# Side-chain swaps in a minibinder against a Panacea domain protein

The target is a bacterial antitoxin SocA-like Panacea domain-containing protein.

Target sequence: MQIESYEQPYLNIENPANIDTVIELLVSKGEEIEKPISILKLHKLLYYIQAWHLALYDRPVLRERFQAWVHGPASRSVFDKFKKDKGMYDSLTLGDITRTNSLLSPEILFHVNEVLDVYMKYSGSELEDMTHQEDPWLKARADIPSYQSSENYIQESDMTIYYRARLV

Starting binder sequence: EEEEEEEESEEERRERIERAKQFYERMSKFLRERIAQLESQGGDGGERRQRLIEVLKRRLEKAKRLKAELQ

All structures and effects described here come from a prediction model, and none was measured by experiment.

## 1. M27W and E33A

The first mutant carries M27W and E33A, and its predicted binding is weaker than that of the starting design, which remains the template, the best design so far. Met27, on the binder's first helix, lies against target Pro106, Glu107 and Phe110. Tryptophan keeps the last two but trades Pro106 for Tyr57, so its rigid ring may be too bulky for this spot. Binder position 33 has no lasting target contact as either glutamate or alanine, although its swap could still contribute.

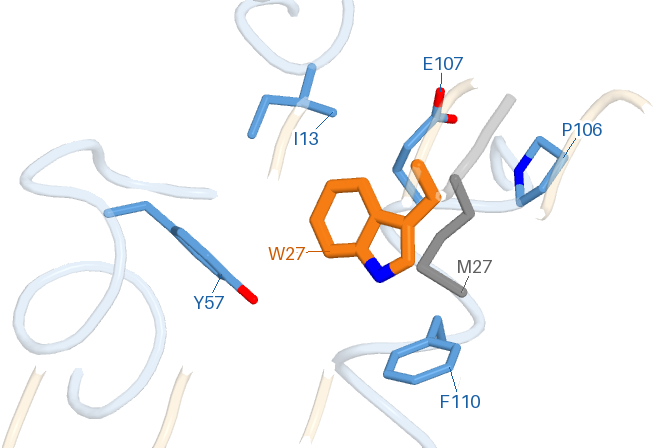
M27W near target Tyr57, Pro106, Glu107 and Phe110, with the old side chain in gray, the new one in orange and target residues in blue. Each close-up shows one of several predicted models, with close polar atoms joined by dashes; a bond that most other predictions lack is treated as absent in the text.

## 2. F23Y and R58K

Together, F23Y and R58K are predicted to weaken binding, and the template stays. On the binder's first helix, Tyr23 preserves the phenylalanine's contact with target Pro106, reaches Leu109 and hydrogen-bonds to the backbone of Pro106 and Phe110. On the second helix, Lys58 loses the hydrogen bond that arginine made to the backbone of target Val168. That loss, or the cost of stripping water from the tyrosine hydroxyl, may outweigh the new bonds.

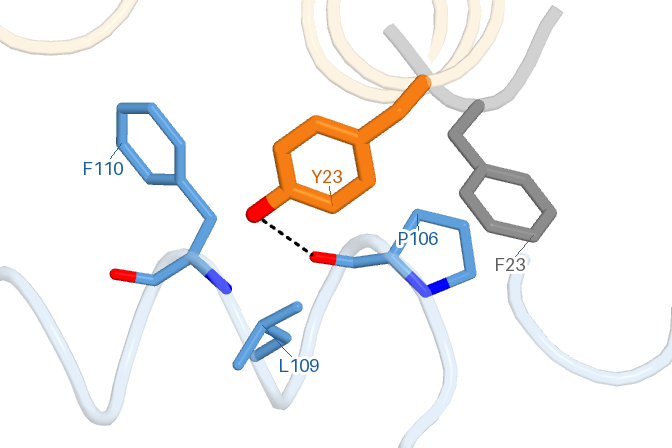
F23Y beside target Pro106, Leu109 and Phe110.

## 3. L52K

With L52K, the binder is less likely to bind, by the model, and the swap is dropped. Leu52, on the binder's second helix, nestles against target Leu56 and Leu167. The mutant cannot be placed reliably on the target, so its contacts are unknown. A charged amine is plausibly a poor partner for these hydrocarbon side chains.

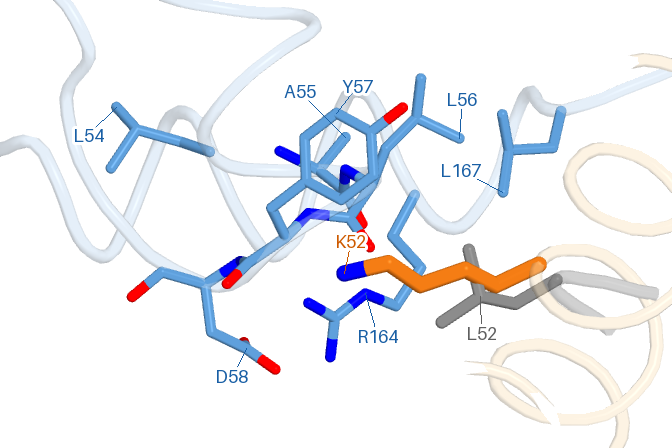
L52K, laid onto the earlier design's pose, near target Leu56, Arg164 and Leu167.

## 4. R48Q

R48Q is computed to be favorable, and this mutant becomes the template. Arg48, on the binder's second helix, touches target Ala165, whereas glutamine rests against Arg164. Removing a positive charge near that target arginine may relieve repulsion. Elsewhere, binder Phe23 gains a contact with target Phe110.

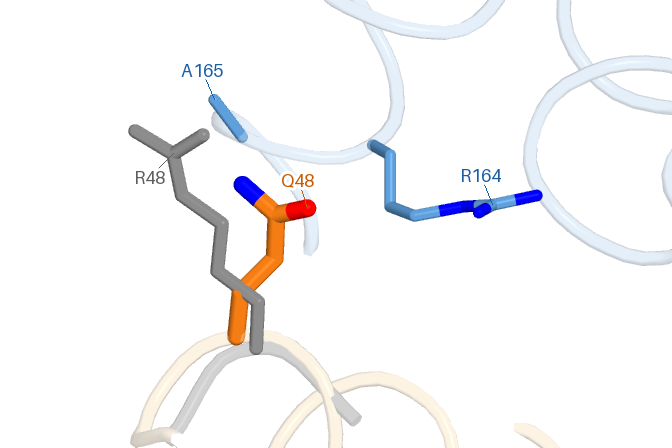
R48Q beside target Arg164 and Ala165.

## 5. R34A and L56M

Predicted binding is much weaker with R34A and L56M, so neither is kept. Arg34, on the binder's first helix, hydrogen-bonds to the backbone of target Leu56, lies along Tyr57 and forms a salt bridge with Asp58, though it also sits near the like charge of Arg164. Alanine gives all this up and touches only target Pro9. On the second helix, binder Leu56 meets target Leu56 and Tyr57, of which methionine retains only Tyr57.

A new contact between binder Arg51 and target Leu167 does not compensate. Losing the polar bonds of Arg34 is a likely cause, but the two swaps cannot be separated.

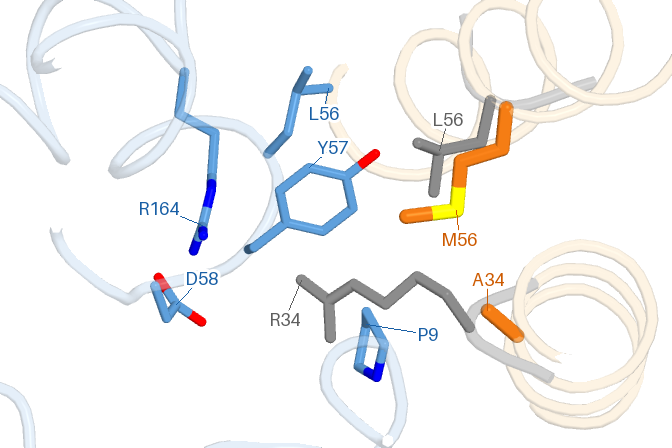
R34A and L56M with target Pro9, Leu56, Tyr57, Asp58 and Arg164.

## 6. F30R and L56Q

For F30R with L56Q, the predicted effect is strongly negative, and the template is unchanged. Phe30, on the binder's first helix, leans on target Tyr57 and Glu107. Arginine forms a salt bridge with Glu107 and touches target Leu11, but leaves Tyr57. Binder Gln56 exchanges the leucine's nonpolar contacts for a hydrogen bond to the backbone of target Leu56, and binder Arg51 again reaches target Leu167.

Both swaps withdraw a hydrophobic partner from Tyr57, which suggests that the new polar bonds are a poor substitute for covering its ring.

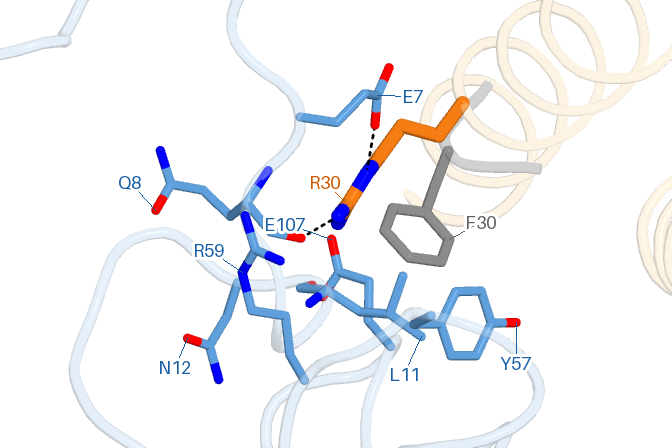
F30R among target Leu11, Tyr57 and Glu107.

## 7. R26A and L70V

The pair R26A and L70V is predicted to strengthen binding, and both swaps enter the template. Arg26, on the binder's first helix, only grazes target Pro106 and Glu107, while alanine settles against Pro106. A small side chain that favors helices may let the two surfaces close more neatly. Binder position 70, in a loop at the chain's end, has no consistent target contact before or after. The contacts therefore point to R26A, but it is not tested alone.

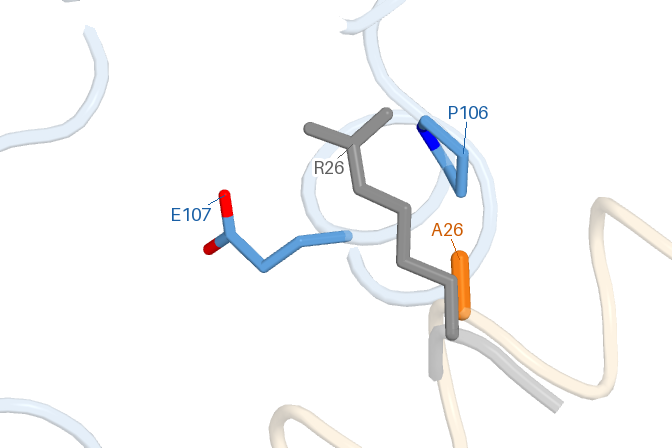
R26A beside target Pro106 and Glu107.

## 8. R51Q and K62Q

Combining R51Q with K62Q is computed to be highly unfavorable, and both are discarded. The two sites are on the binder's second helix. Lys62 lies against target Phe110 and Glu114 and forms salt bridges with Glu114 and Asp117. Neutral glutamine cannot make those bridges and only brushes Phe110 and Glu114. Binder position 51 is marginal either way, with arginine skimming target Ala165 and Leu167, and glutamine just Leu167. The lost charge pairing at position 62 is the likelier explanation.

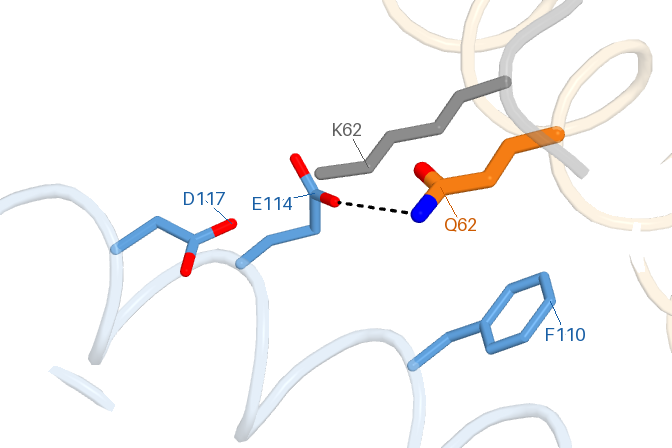
K62Q facing target Phe110, Glu114 and Asp117.

## 9. F30Y and L52S

The mutant with F30Y and L52S is far less likely to bind, by the model, and the template stands. Binder Tyr30 keeps the phenylalanine's contacts with target Tyr57 and Glu107, while adding target Tyr10 and a hydrogen bond to target Arg59. Binder Ser52 makes only glancing contact with target Ala55, Leu56, Arg164 and Leu167. Binder Arg51 gains a hydrogen bond to the backbone of target Ala165.

The probable weak point is the small, polar serine, which cannot fill the space that leucine occupies against target Leu56 and Leu167.

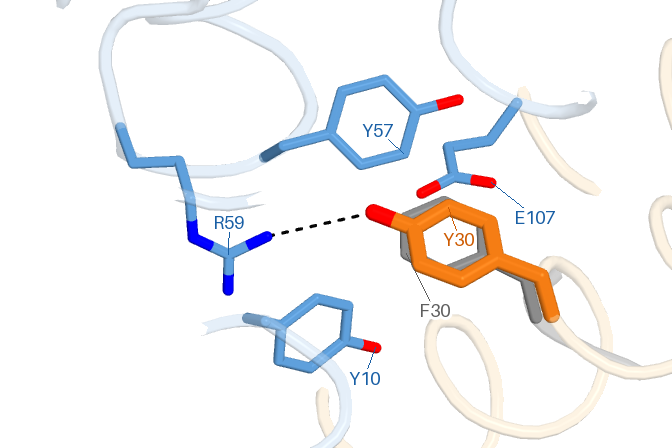
F30Y with target Tyr10, Tyr57, Arg59 and Glu107.

## 10. L52E and R58F

L52E and R58F are predicted to weaken binding sharply and are not carried forward. The model finds no trustworthy arrangement for this complex. Judging from the template, binder Glu52 would bring a charge against target Leu56 and Leu167, and binder Phe58 could not make the arginine's hydrogen bond to target Val168. The first problem echoes L52K, though either swap could contribute.

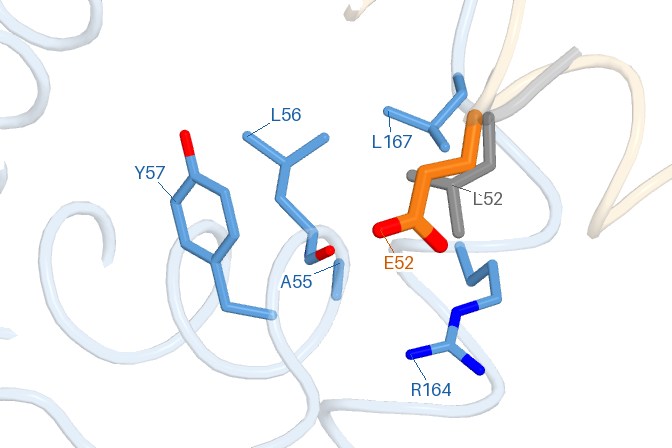
L52E, laid onto the earlier design's pose, near target Leu56, Arg164 and Leu167.

## 11. L52F

With L52F alone, predicted binding is far weaker, and the template keeps its leucine. Once more, the binder's placement is too uncertain for contacts to be read. Phenylalanine is hydrophobic, so the site at target Leu56 and Leu167 appears to select for shape as well. A broad, flat ring may not fit where leucine does.

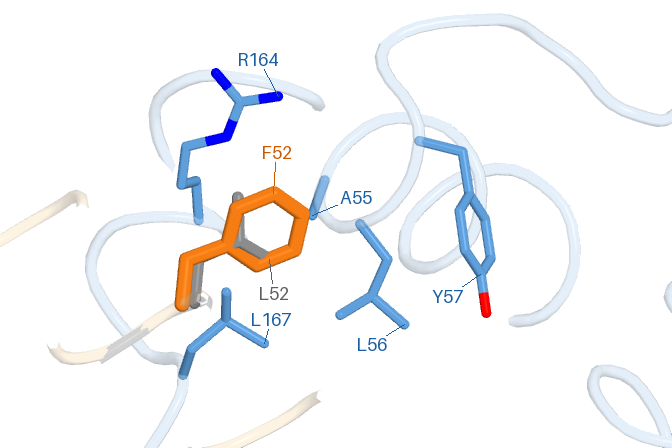
L52F near target Leu56, Arg164 and Leu167.

## 12. M27V

The predicted effect of M27V is strongly positive, making this mutant the new template. In the previous template, binder Met27 touches target Glu107 and Phe110. Valine instead sits against Pro106 and Phe110, both nonpolar. Binder Leu31 also comes into contact with target Tyr57, while binder Val55 loses target Leu56.

These shifts suggest that a compact side chain lets the first helix seat better, consistent with the weaker predicted binding of the mutant carrying tryptophan here.

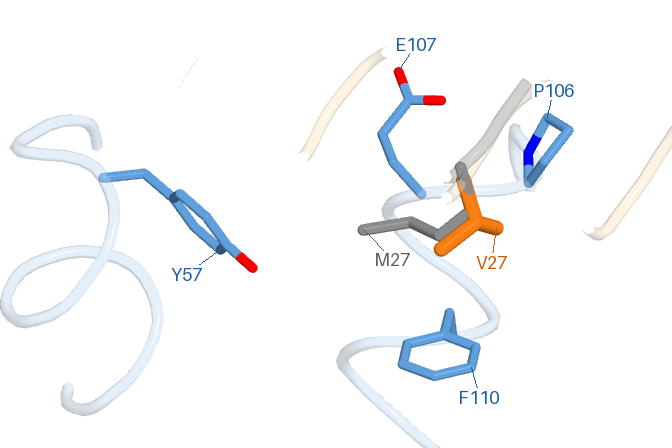
M27V with target Tyr57, Pro106, Glu107 and Phe110.

## 13. I17V

I17V leaves predicted binding essentially unchanged and is not adopted. Position 17 is on the binder's first helix, and neither side chain makes a sustained target contact. Trimming a methyl group away from the interface appears to matter little.

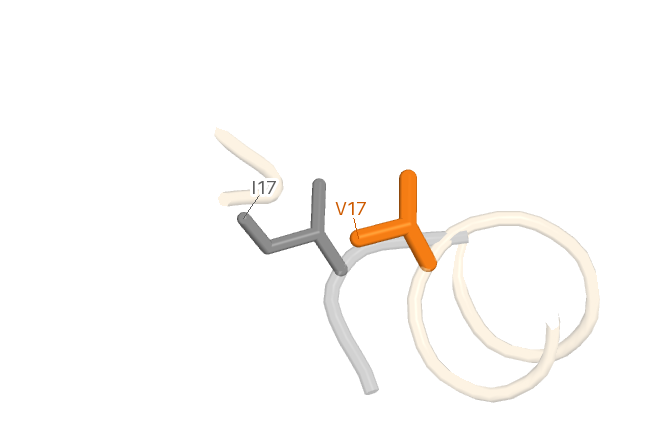
I17V, with no target residue close enough to be drawn.

## 14. V55E and R58Y

Swapping in V55E and R58Y is computed to be about neutral, so the template is retained. On the binder's second helix, Glu55 touches target Leu167 just as valine does, perhaps through the hydrocarbon part of its side chain. Binder Tyr58 loses the hydrogen bond to target Val168 and finds no replacement.

Unless the two swaps offset each other, that bond is dispensable. This cautions against blaming position 58 alone for the results of mutants 2 and 10.

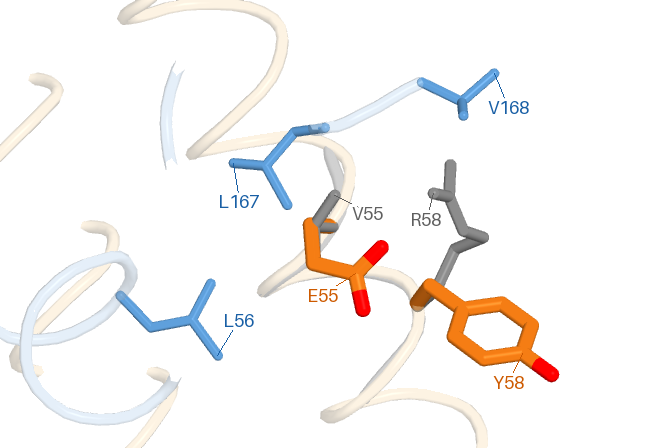
V55E and R58Y near target Leu56, Leu167 and Val168.

## 15. V27N

V27N makes the binder less likely to bind, by the model, and valine stays. Binder Asn27 touches the same target residues, Pro106 and Phe110, so contacts alone do not explain the decline. Asparagine is close to valine in size, but its amide probably gives up water without finding a hydrogen-bond partner on these nonpolar rings.

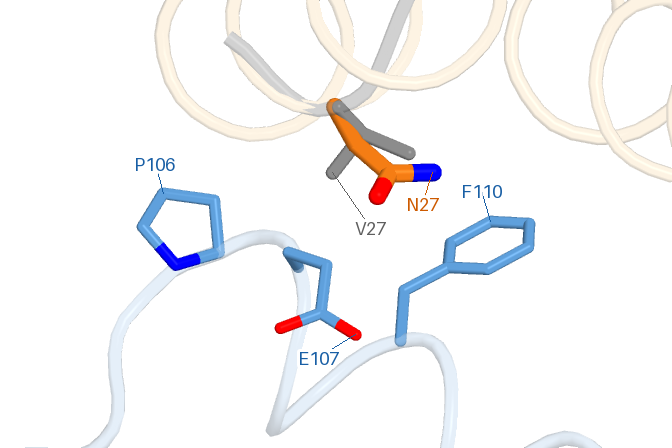
V27N beside target Pro106, Glu107 and Phe110.

## 16. F30Y and L52M

The predicted effect of F30Y with L52M is negligible, and the template remains. Binder Tyr30 matches the phenylalanine's contacts with target Tyr57 and Glu107. Binder Met52 likewise meets target Leu56, Arg164 and Leu167, as leucine does in this template. Binder Val55 regains target Leu56, while binder Leu31 loses target Tyr57.

Flexible, nonpolar methionine seems able to stand in for leucine. The tolerance of Tyr30 here also points to serine as the problem in mutant 9, although the template has since changed.

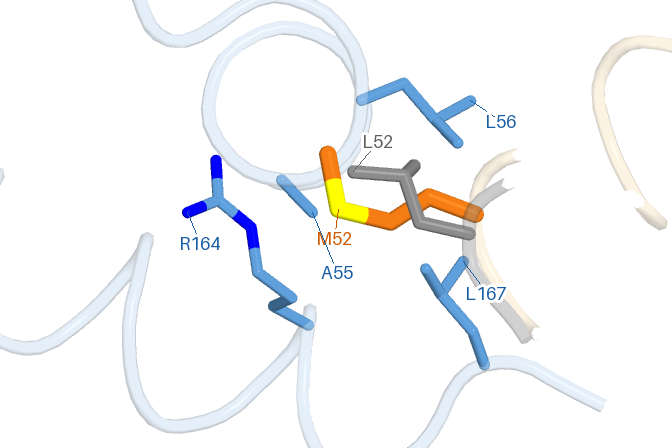
L52M with target Ala55, Leu56, Arg164 and Leu167.

## The final design and what the target wants

The best design is mutant 12, which carries R26A, M27V, R48Q and L70V. Its interface is modelled with confidence, and its predicted binding is much stronger than that of the starting design.

Final binder sequence: EEEEEEEESEEERRERIERAKQFYEAVSKFLRERIAQLESQGGDGGEQRQRLIEVLKRRLEKAKRLKAEVQ

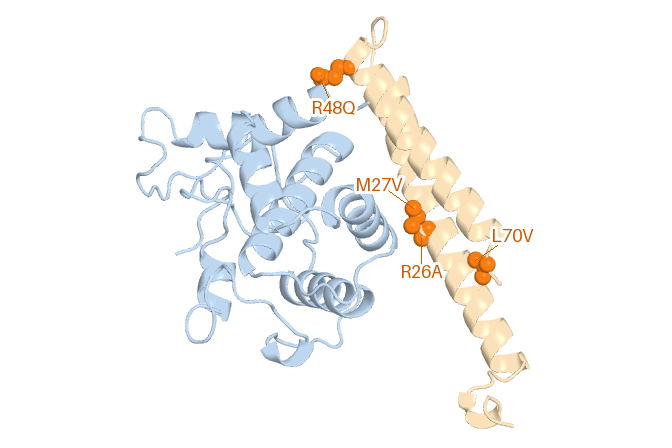
The final complex, with the target in pale blue, the binder in pale orange and the side chains that differ from the start as orange spheres.

The predictions favor a binder that covers two largely nonpolar patches with side chains of the right size. At target Pro106 and Phe110, they prefer compact valine at binder position 27 to methionine or polar asparagine, and bulky tryptophan also appears unsuitable. Binder Phe23 and Ala26 help cover this patch.

At target Leu56, Tyr57 and Leu167, binder position 52 calls for leucine or methionine. Charged, small polar and aromatic replacements all occur in mutants with weaker predicted binding. Paired swaps further suggest keeping an aromatic ring at binder position 30 and leucine at 56, both against Tyr57.

Around these patches, the model favors charges that complement the target. Binder Arg34 pairs with Asp58 and binder Lys62 with Glu114 and Asp117, although each is replaced only alongside another swap. Near target Arg164, neutral glutamine is preferred to arginine at binder position 48. Binder Arg59 hydrogen-bonds to target Tyr57 and His111 but is untested, while positions 17, 55 and 58 appear more forgiving. The predictions argue against trading close nonpolar contact for extra hydrogen bonds or salt bridges.